Target, the ribonuclease VapC from the Microgenomates group: MDKFLIDSDIIIWYLKGRDKEVQLLEELSRKGELFTSVVTIAEIRAGLTKDAKKIIRELKNIFKPLDITEEIAELTGEFKQKYKLDIADMFIAATAVVNKLTLVTYNKKHFSMPQIKLYSVSTPR

Starting binder, a nanobody (VHH): QVQLVESGGALVQPGGSLRLSCAASGFTVSDGLARWYRQAPGKEREWVAGMLGVVGKSSYEDSVKGRFTISRDDARNTVYLQMNSLKPEDTAVYYCNVLYRGQYWGQGTQVTVSS

Predicted starting complex, target first:
Amino acid sequence: MDKFLIDSDIIIWYLKGRDKEVQLLEELSRKGELFTSVVTIAEIRAGLTKDAKKIIRELKNIFKPLDITEEIAELTGEFKQKYKLDIADMFIAATAVVNKLTLVTYNKKHFSMPQIKLYSVSTPR
Amino acid sequence: QVQLVESGGALVQPGGSLRLSCAASGFTVSDGLARWYRQAPGKEREWVAGMLGVVGKSSYEDSVKGRFTISRDDARNTVYLQMNSLKPEDTAVYYCNVLYRGQYWGQGTQVTVSS
């Protein structure tokens, strides 16, 4: 059974009820377990004004949140040094590698590391 | 312990209406993603409708849009599927499903649309 790490853009569109992301997450939930990073939770929380506590609680019940461990933090630093991309993306990459998760993202070009397994998603309409 | 119990399945004529119920226990249904699936004889189980938890947005499979409505009653911890303008192709076993720290399924309730 697969394990999927869902990045913030997909979760944000899901929360807005956009059909593509609702259908994608329905499909993925049948194929395996859904995870998110505490980094993603922070990004989502930063954009919420109304009902933030309720929305974050729902996210934690649907997507299992993964903490930043010392191992993830160290690998994040290695990725940042090597790829010189946004540190939030490097945390997501490191979380996927350490926890052996398939990353689900629209931003595939930021996740070219050979250690990462990417799930094939279409560009949003 | 999470449990889901469907009810309301029946034999109805084409054009008729039914309301299915899914009573949940062991968790608060609005804290997860509530869904209805159906399985016709000889076919794979298919998604019919879903309701986002606290934000309350609903989504539907194309063939049921405008005819089916998913809803919930938080006081009764129950999810509903209102089915109007029923057609013979809606004949199936209907299953309640909730995504809440894992997936949970009910036992199913039979809906038969026939004259």
């Amino acid at each position: 059974m697969d394990k999927f790490l869902i990045d913030s853009d997909i979760i944000i569109w899901y929360l807005k009820g956009r059909d593509k992301e609702v259908q994608l997450l329905e499909e993925l939930s049948r194929k395996g377990e859904l995870f998110t990073s505490v980094v993603t939770i922070a990004e989502i929380r930063a954009g919420l004004t109304k009902d933030a506590k309720k929305i974050i609680r729902e996210l934690k019940n649907i997507f299992k949140p993964l903490d930043i461990t010392e191992e993830i933090a160290e690998l994040t630093g290695e990725f940042k040094q090597k790829y010189k991309l946004d540190i939030a993306d490097m945390f997501i990459a490191a979380t996927a590698v350490v926890n052996k998760l398939t990353l689900v993202t629209y931003n595939k070009k930021h996740f070219s590391m050979p250690q990462i397994k990417l799930y094939s998603v279409s560009t949003p309409r | 312990q999470v449990q889901l119990v469907e009810s309301g399945g029946a034999l109805v004529q084409p054009g008729g209406s039914l309301r299915l119920s899914c009573a949940a226990s062991g968790f608060t249904v609005s804290d997860g993603l509530a869904r209805w699936y159906r399985q016709a004889p000889g076919k794979e189980r298919e998604w019919v409708a879903g309701m986002l938890g606290v934000v309350g947005k609903s989504s539907y499979e194309d063939s049921v849009k405008g005819r089916f409505t998913i809803s919930r009653d938080d006081a009764r911890n129950t999810v509903y599927l209102q089915m109007n303008s029923l057609k013979p192709e809606d004949t199936a076993v209907y299953y309640c499903n909730v995504l809440y720290r894992g997936q949970y399924w009910g036992q199913g309730t039979q809906v038969t649309v026939s004259s």

The site was mostly helical. One stretch of the target supplied Y14, L15, D19, V22, L25, E26, S29 and R30, and another supplied K54, I55, R57, E58, N61 and I62, giving hydrophobic surface interspersed with charges. Numbering runs sequentially along each chain and follows no antibody scheme. All structures and outcomes here were computed, and none was measured.

Each candidate was compared with the parent sequence, the best design up to that point.

## Candidate 1: D31N/G32R

In the binder's CDR1, D31 formed a salt bridge with target R57 and a backbone hydrogen bond to target N61, while G32 grazed target E58. The pair was predicted to diminish binding sharply. No reliable bound arrangement emerged, so contacts could not explain the loss.

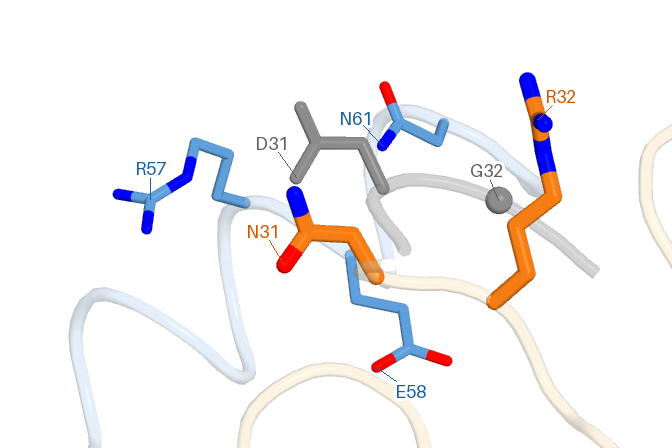
D31N/G32R near target R57, E58 and N61, with old side chains gray, new ones orange and target residues blue. Throughout, dashed lines are the polar contacts of just the one model drawn; the text counts only contacts that most of the models share.

## Candidate 2: L52Y/V54I

In CDR2, L52 rested against target Y14. V54 touched target K54, I55 and E58, with a backbone hydrogen bond to the last. These mutations were predicted to boost binding, and both entered the parent sequence.

Y52 reached target Y14 and V22 and hydrogen-bonded to E26, whereas I54 kept only target I55. Binder K57 gained a hydrogen bond to the backbone of target G17. The ring's wider reach may have helped, but this pair alone could not assign the credit.

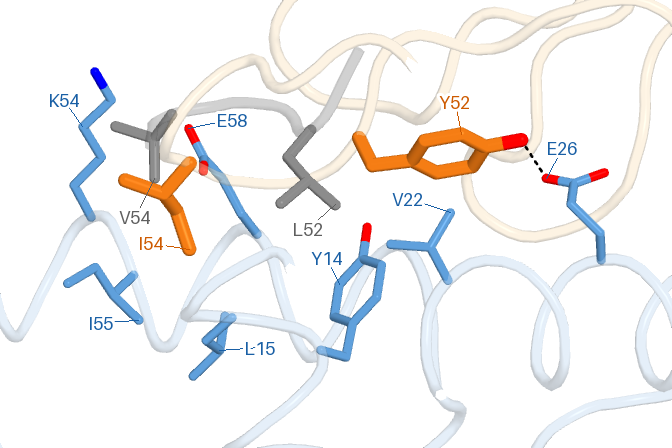
L52Y/V54I with target Y14, V22, E26, I55 and E58.

## Candidate 3: Y52L

This reversion removed the ring lying against target Y14, V22 and E26 but kept binder I54. It was predicted to be damaging, so Y52 stayed. Leucine touched target Y14 and L15, and binder K57 lost its bond to target G17. Despite new contacts elsewhere, the result suggested that an aromatic ring filled this patch better.

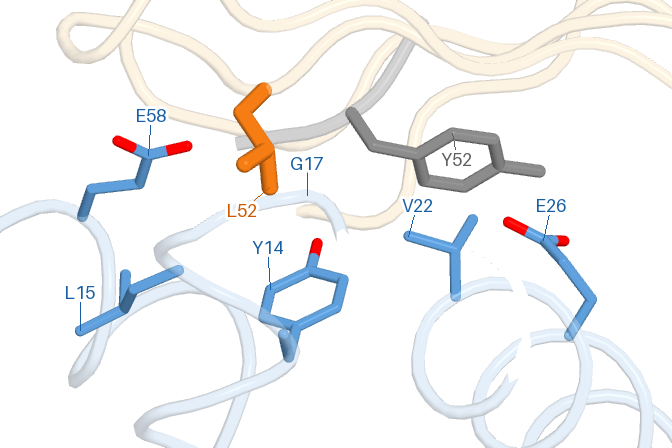
Y52L with target Y14, L15, V22 and E26.

## Candidate 4: V55R/R101L

V55 in CDR2 had no lasting contact in this parent. R101 in CDR3 lay against target N61 and hydrogen-bonded to it, both between backbones and through a further bond. Predicted binding diminished. R55 found no partner, and L101 kept the packing and backbone bond but lost the other bond. That loss was a plausible cause, though R55 may have contributed.

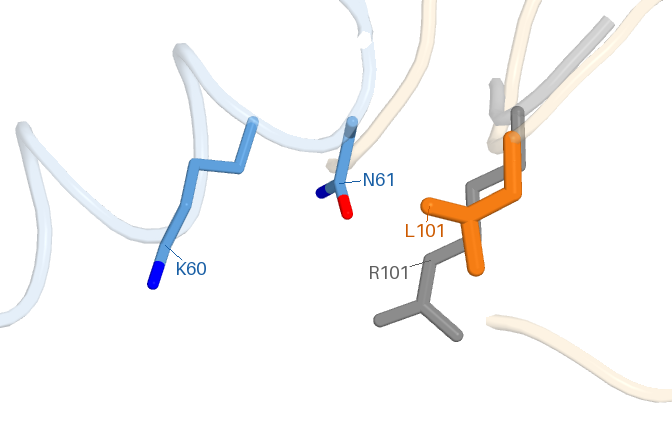
R101L beside target K60 and N61.

## Candidate 5: G32V

G32 in CDR1 made no persistent contact with the target. Valine there was predicted to diminish binding. It only brushed target N61. Binder S30 and D31 gained interactions with target K54, while framework Y37 lost target R30. These mixed changes offered no clear explanation.

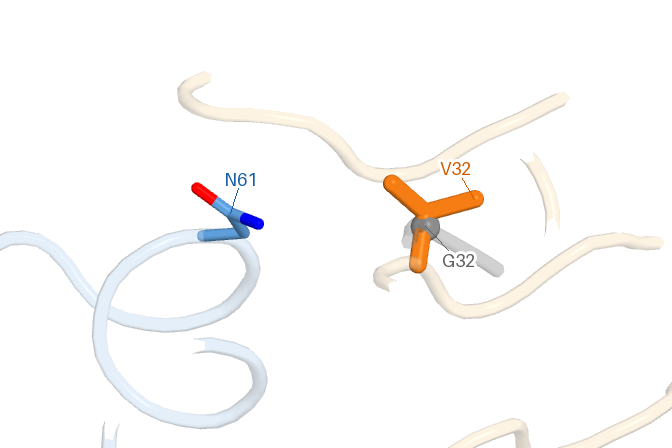
G32V beside target N61.

## Candidate 6: R35W/I54A

R35 in CDR1 lay against target E26, formed a salt bridge with it and hydrogen-bonded to target S29. Binder I54 touched target I55. The prediction for this pair was severely damaging.

W35 lay against target E26 and S29 without either polar bond, and A54 exchanged target I55 for packing and a backbone bond with E58. Losing arginine's polar bonds, isoleucine's hydrophobic bulk or both could have been responsible.

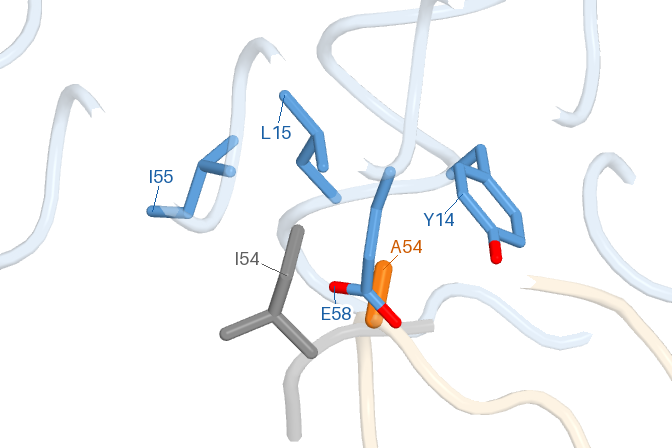
I54A with target Y14, L15, I55 and E58.

## Candidate 7: L33F/Y100L

L33 in CDR1 sat against target Y14 and I62, and Y100 in CDR3 against target N61. Together the mutations were predicted to be damaging. Both new residues kept those partners, and F33 added target V22, so the contacts left the result unexplained.

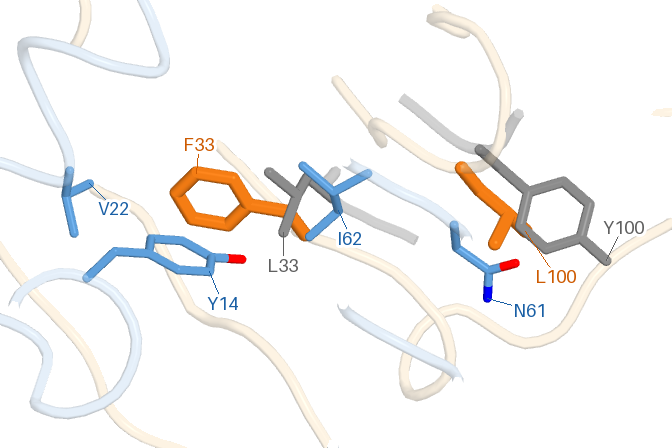
L33F/Y100L with target Y14, V22, N61 and I62.

## Candidate 8: S59E/L99Q

S59 in CDR2 skimmed target V22, and L99 in CDR3 lightly touched target L34 and I62. Predicted binding diminished greatly, and the binder could not be placed with confidence. A negative charge near target E26 or a polar amide beside hydrophobic residues might have been unfavorable, but both ideas remained conjecture.

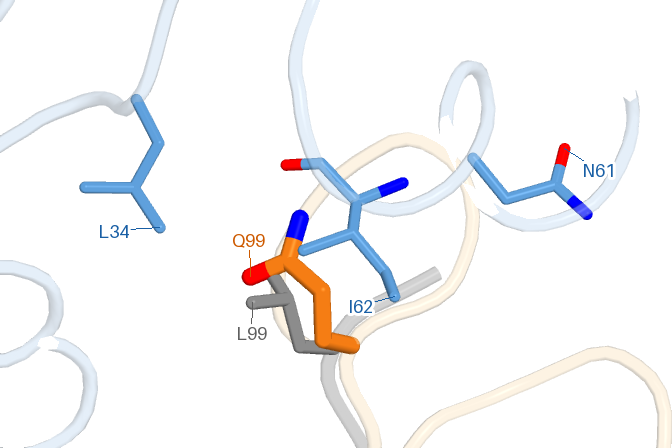
L99Q, laid onto the parent's pose, with target L34, N61 and I62.

## Candidate 9: R35Y/G53F

Binder R35 held target E26 and S29, while G53 in CDR2 made a backbone hydrogen bond to target Y14. Two aromatic replacements were predicted to be highly damaging. No dependable complex was obtained. The loop may have lacked room for a ring at position 53, or arginine's polar bonds may have been missed.

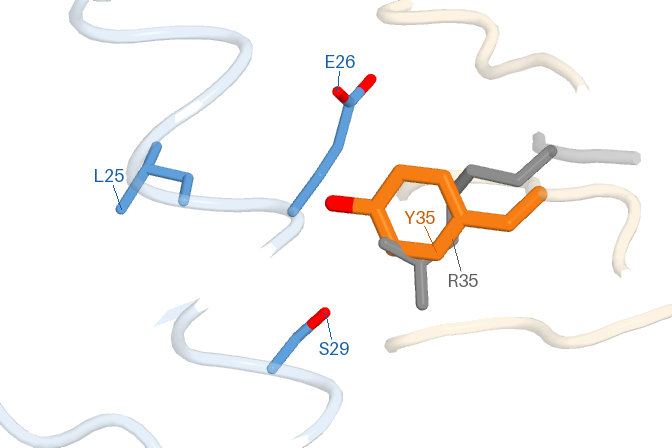
R35Y with target L25, E26 and S29.

## Candidate 10: Y52F

Binder Y52 contacted target Y14 and V22 and hydrogen-bonded to E26. Removing its hydroxyl was predicted to be advantageous, and F52 was carried forward.

The binder shifted, and the ring now met target Y14, V22, L25, E26 and I62. Binder L33 moved from target Y14 and I62 to E26, and binder R35 lost its salt bridge. A hydroxyl is costly to bury unless well paired, so the plain ring probably settled more easily into this largely hydrophobic patch.

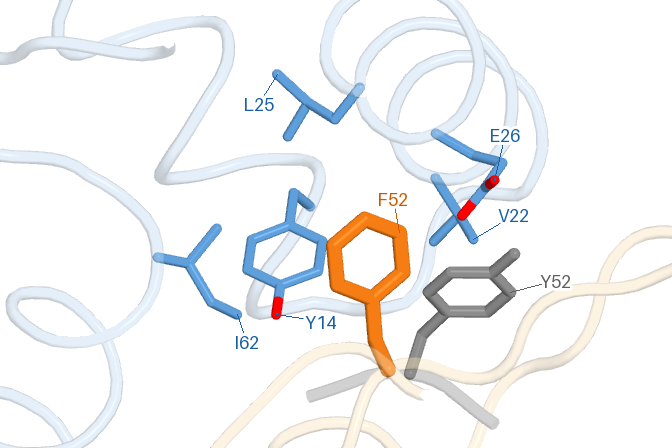
Y52F among target Y14, V22, L25, E26 and I62.

## Candidate 11: D31N

Binder D31 now sat near the like charge of target E58, while keeping its backbone bond to target N61. The neutral amide was predicted to diminish binding. N31 preserved the bond and removed the apparent repulsion, so direct contacts did not account for the outcome. Longer-range attraction to target K54 and R57 may have made the negative charge useful.

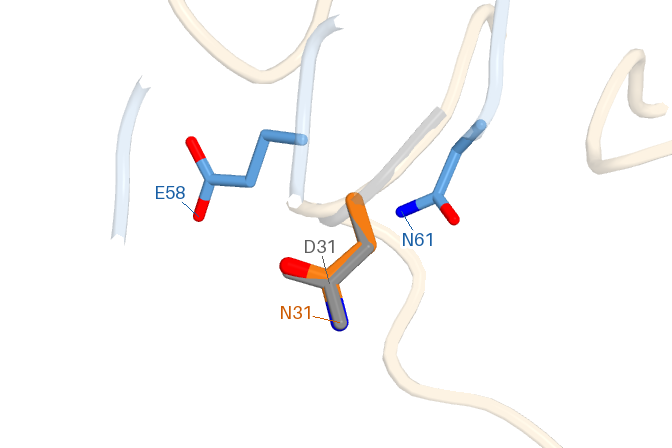
D31N beside target E58 and N61.

## Candidate 12: L33I

Binder L33 leaned on target E26. Switching to its isomer was predicted to diminish binding steeply. I33 touched target I62 instead, and binder F52 lost that contact, although binder R35 regained its salt bridge. Branching next to the backbone may have disturbed the seating of the neighboring ring.

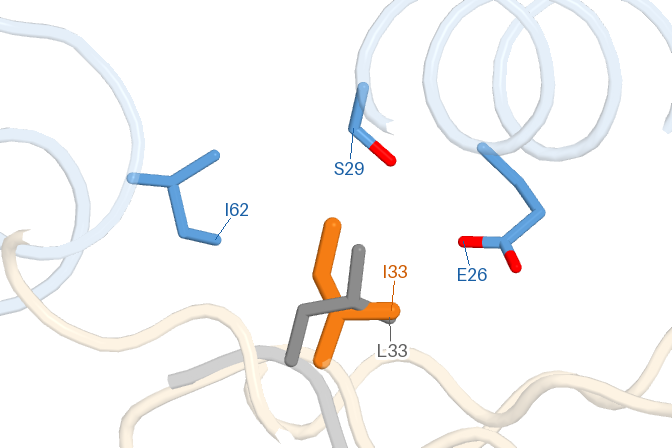
L33I with target E26, S29 and I62.

## Candidate 13: D31E/G32T

Binder D31 still lay near target E58 and bonded to N61, while G32 grazed target I62. A boost in binding was predicted, and the pair joined the parent sequence.

E31 kept the backbone bond, lay along target R57 and E58, and formed a salt bridge with R57. T32 made only glancing contacts. Binder I54 moved from target L15 and L59 to K54, I55 and E58. Glutamate's extra reach was a likely benefit, though neither mutation was tried alone.

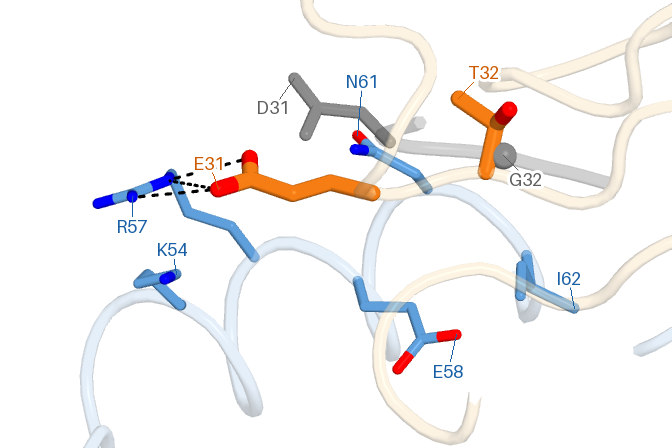
D31E/G32T with target R57, E58, N61 and I62.

## Candidate 14: V55Q

By now binder V55 nestled against target Y14 and L15. Glutamine was predicted to be damaging. It hydrogen-bonded to the backbone of target L15 but gave up the packing, and binder F52 lost target I62. The polar bond apparently did not repay the lost hydrophobic contact.

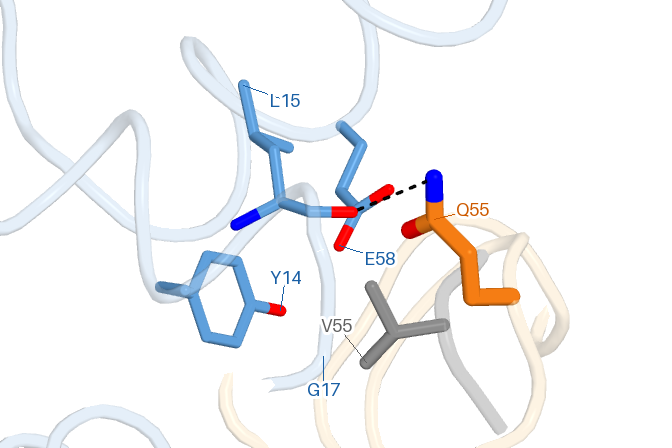
V55Q with target Y14, L15 and G17.

## Candidate 15: G53H/V55L

Binder G53 made a backbone hydrogen bond to target E58, and V55 touched target Y14 and L15. Enlarging both was predicted to diminish binding greatly. H53 bonded to target K54 instead, L55 touched target L15 and G17, and binder F52 lost target L25 and I62. The added bulk may have levered CDR2 out of place.

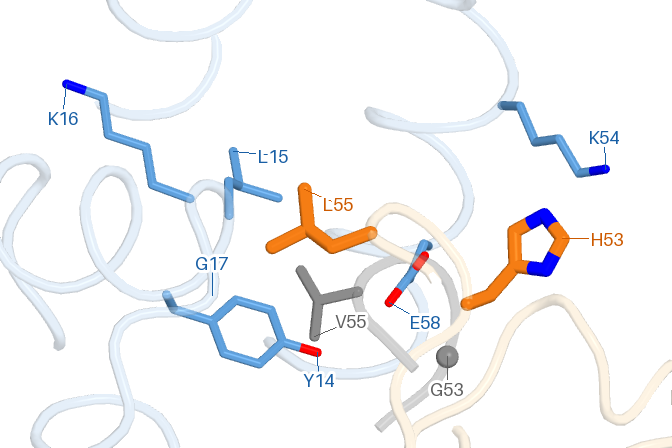
G53H/V55L with target Y14, L15, G17, K54 and E58.

## Candidate 16: V55H/K57I

Binder V55 covered target Y14 and L15. K57, also in CDR2, bonded to the backbone of target G17, formed a salt bridge with D19 and lay against V22. This candidate was predicted to be very damaging.

H55 scarcely reached the target, I57 touched only target G17, and binder F52 lost target L25 and E26. Polar bonds gained elsewhere seemingly could not offset the loosening of CDR2.

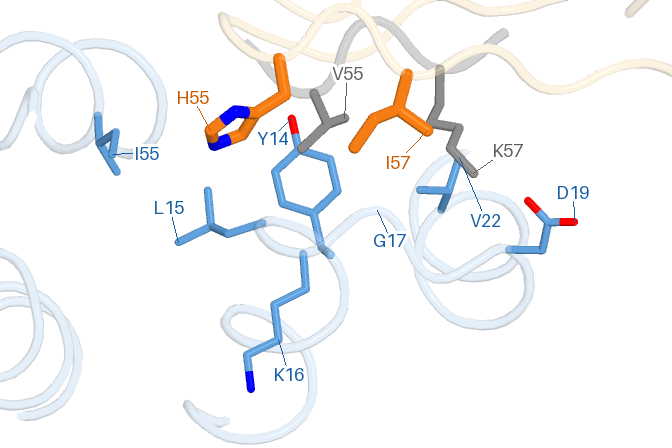
V55H/K57I with target Y14, L15, G17, D19 and V22.

## Candidate 17: S59D/Y100F

Binder S59 lightly touched target E26, and Y100 rested on target N61. The pair was predicted to diminish binding, leaving the parent sequence unchanged. D59 grazed target Q23, and F100 stayed on target N61. Repulsion from target E26 or loss of the tyrosine hydroxyl might have mattered, but the contacts settled neither possibility.

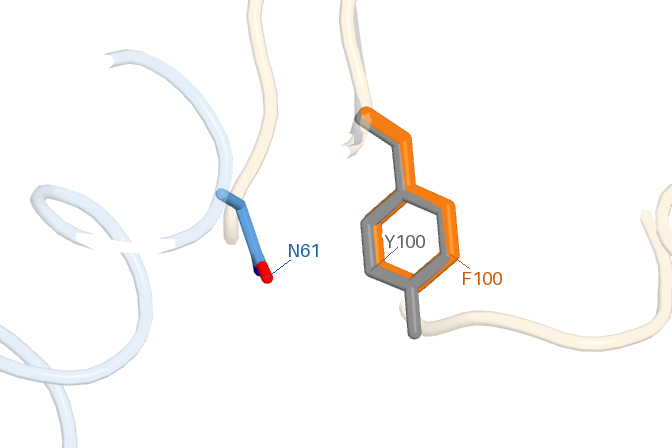
Y100F beside target N61.

## What the predictions favored

The best design was candidate 13, which carried D31E/G32T/L52F/V54I and was predicted to bind far better than the start.

Its sequence: QVQLVESGGALVQPGGSLRLSCAASGFTVSETLARWYRQAPGKEREWVAGMFGIVGKSSYEDSVKGRFTISRDDARNTVYLQMNSLKPEDTAVYYCNVLYRGQYWGQGTQVTVSS

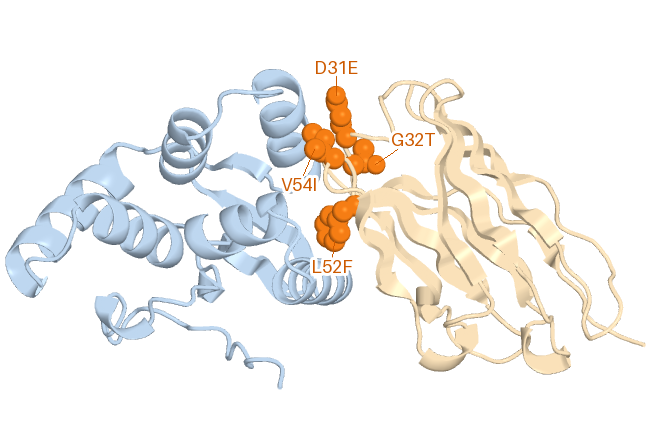
The final complex, with the target pale blue, the binder pale orange and side chains that differ from the start as orange spheres.

The predictions favored an aromatic ring at binder position 52, facing target Y14, V22, L25, E26 and I62. Single mutations placed phenylalanine above tyrosine, and tyrosine above leucine. Around that ring, they preferred leucine to isoleucine at 33 and valine to glutamine at 55. The best design also had glycine at 53 and a hydrophobic I54 against target I55, although these positions were only varied in pairs.

Among polar contacts, the predictions favored an acid at binder position 31, with glutamate reaching target R57 when accompanied by T32. Paired mutations also supported keeping binder R35 for target S29, binder K57 for target G17 and D19, and binder L99, Y100 and R101 along target N61 and I62.

The changes to avoid, by these predictions, were those that loosened F52 or neutralized position 31. Bulky residues at 53, aromatics at 35 and acids at 59 were also suspect, though each appeared only alongside another mutation.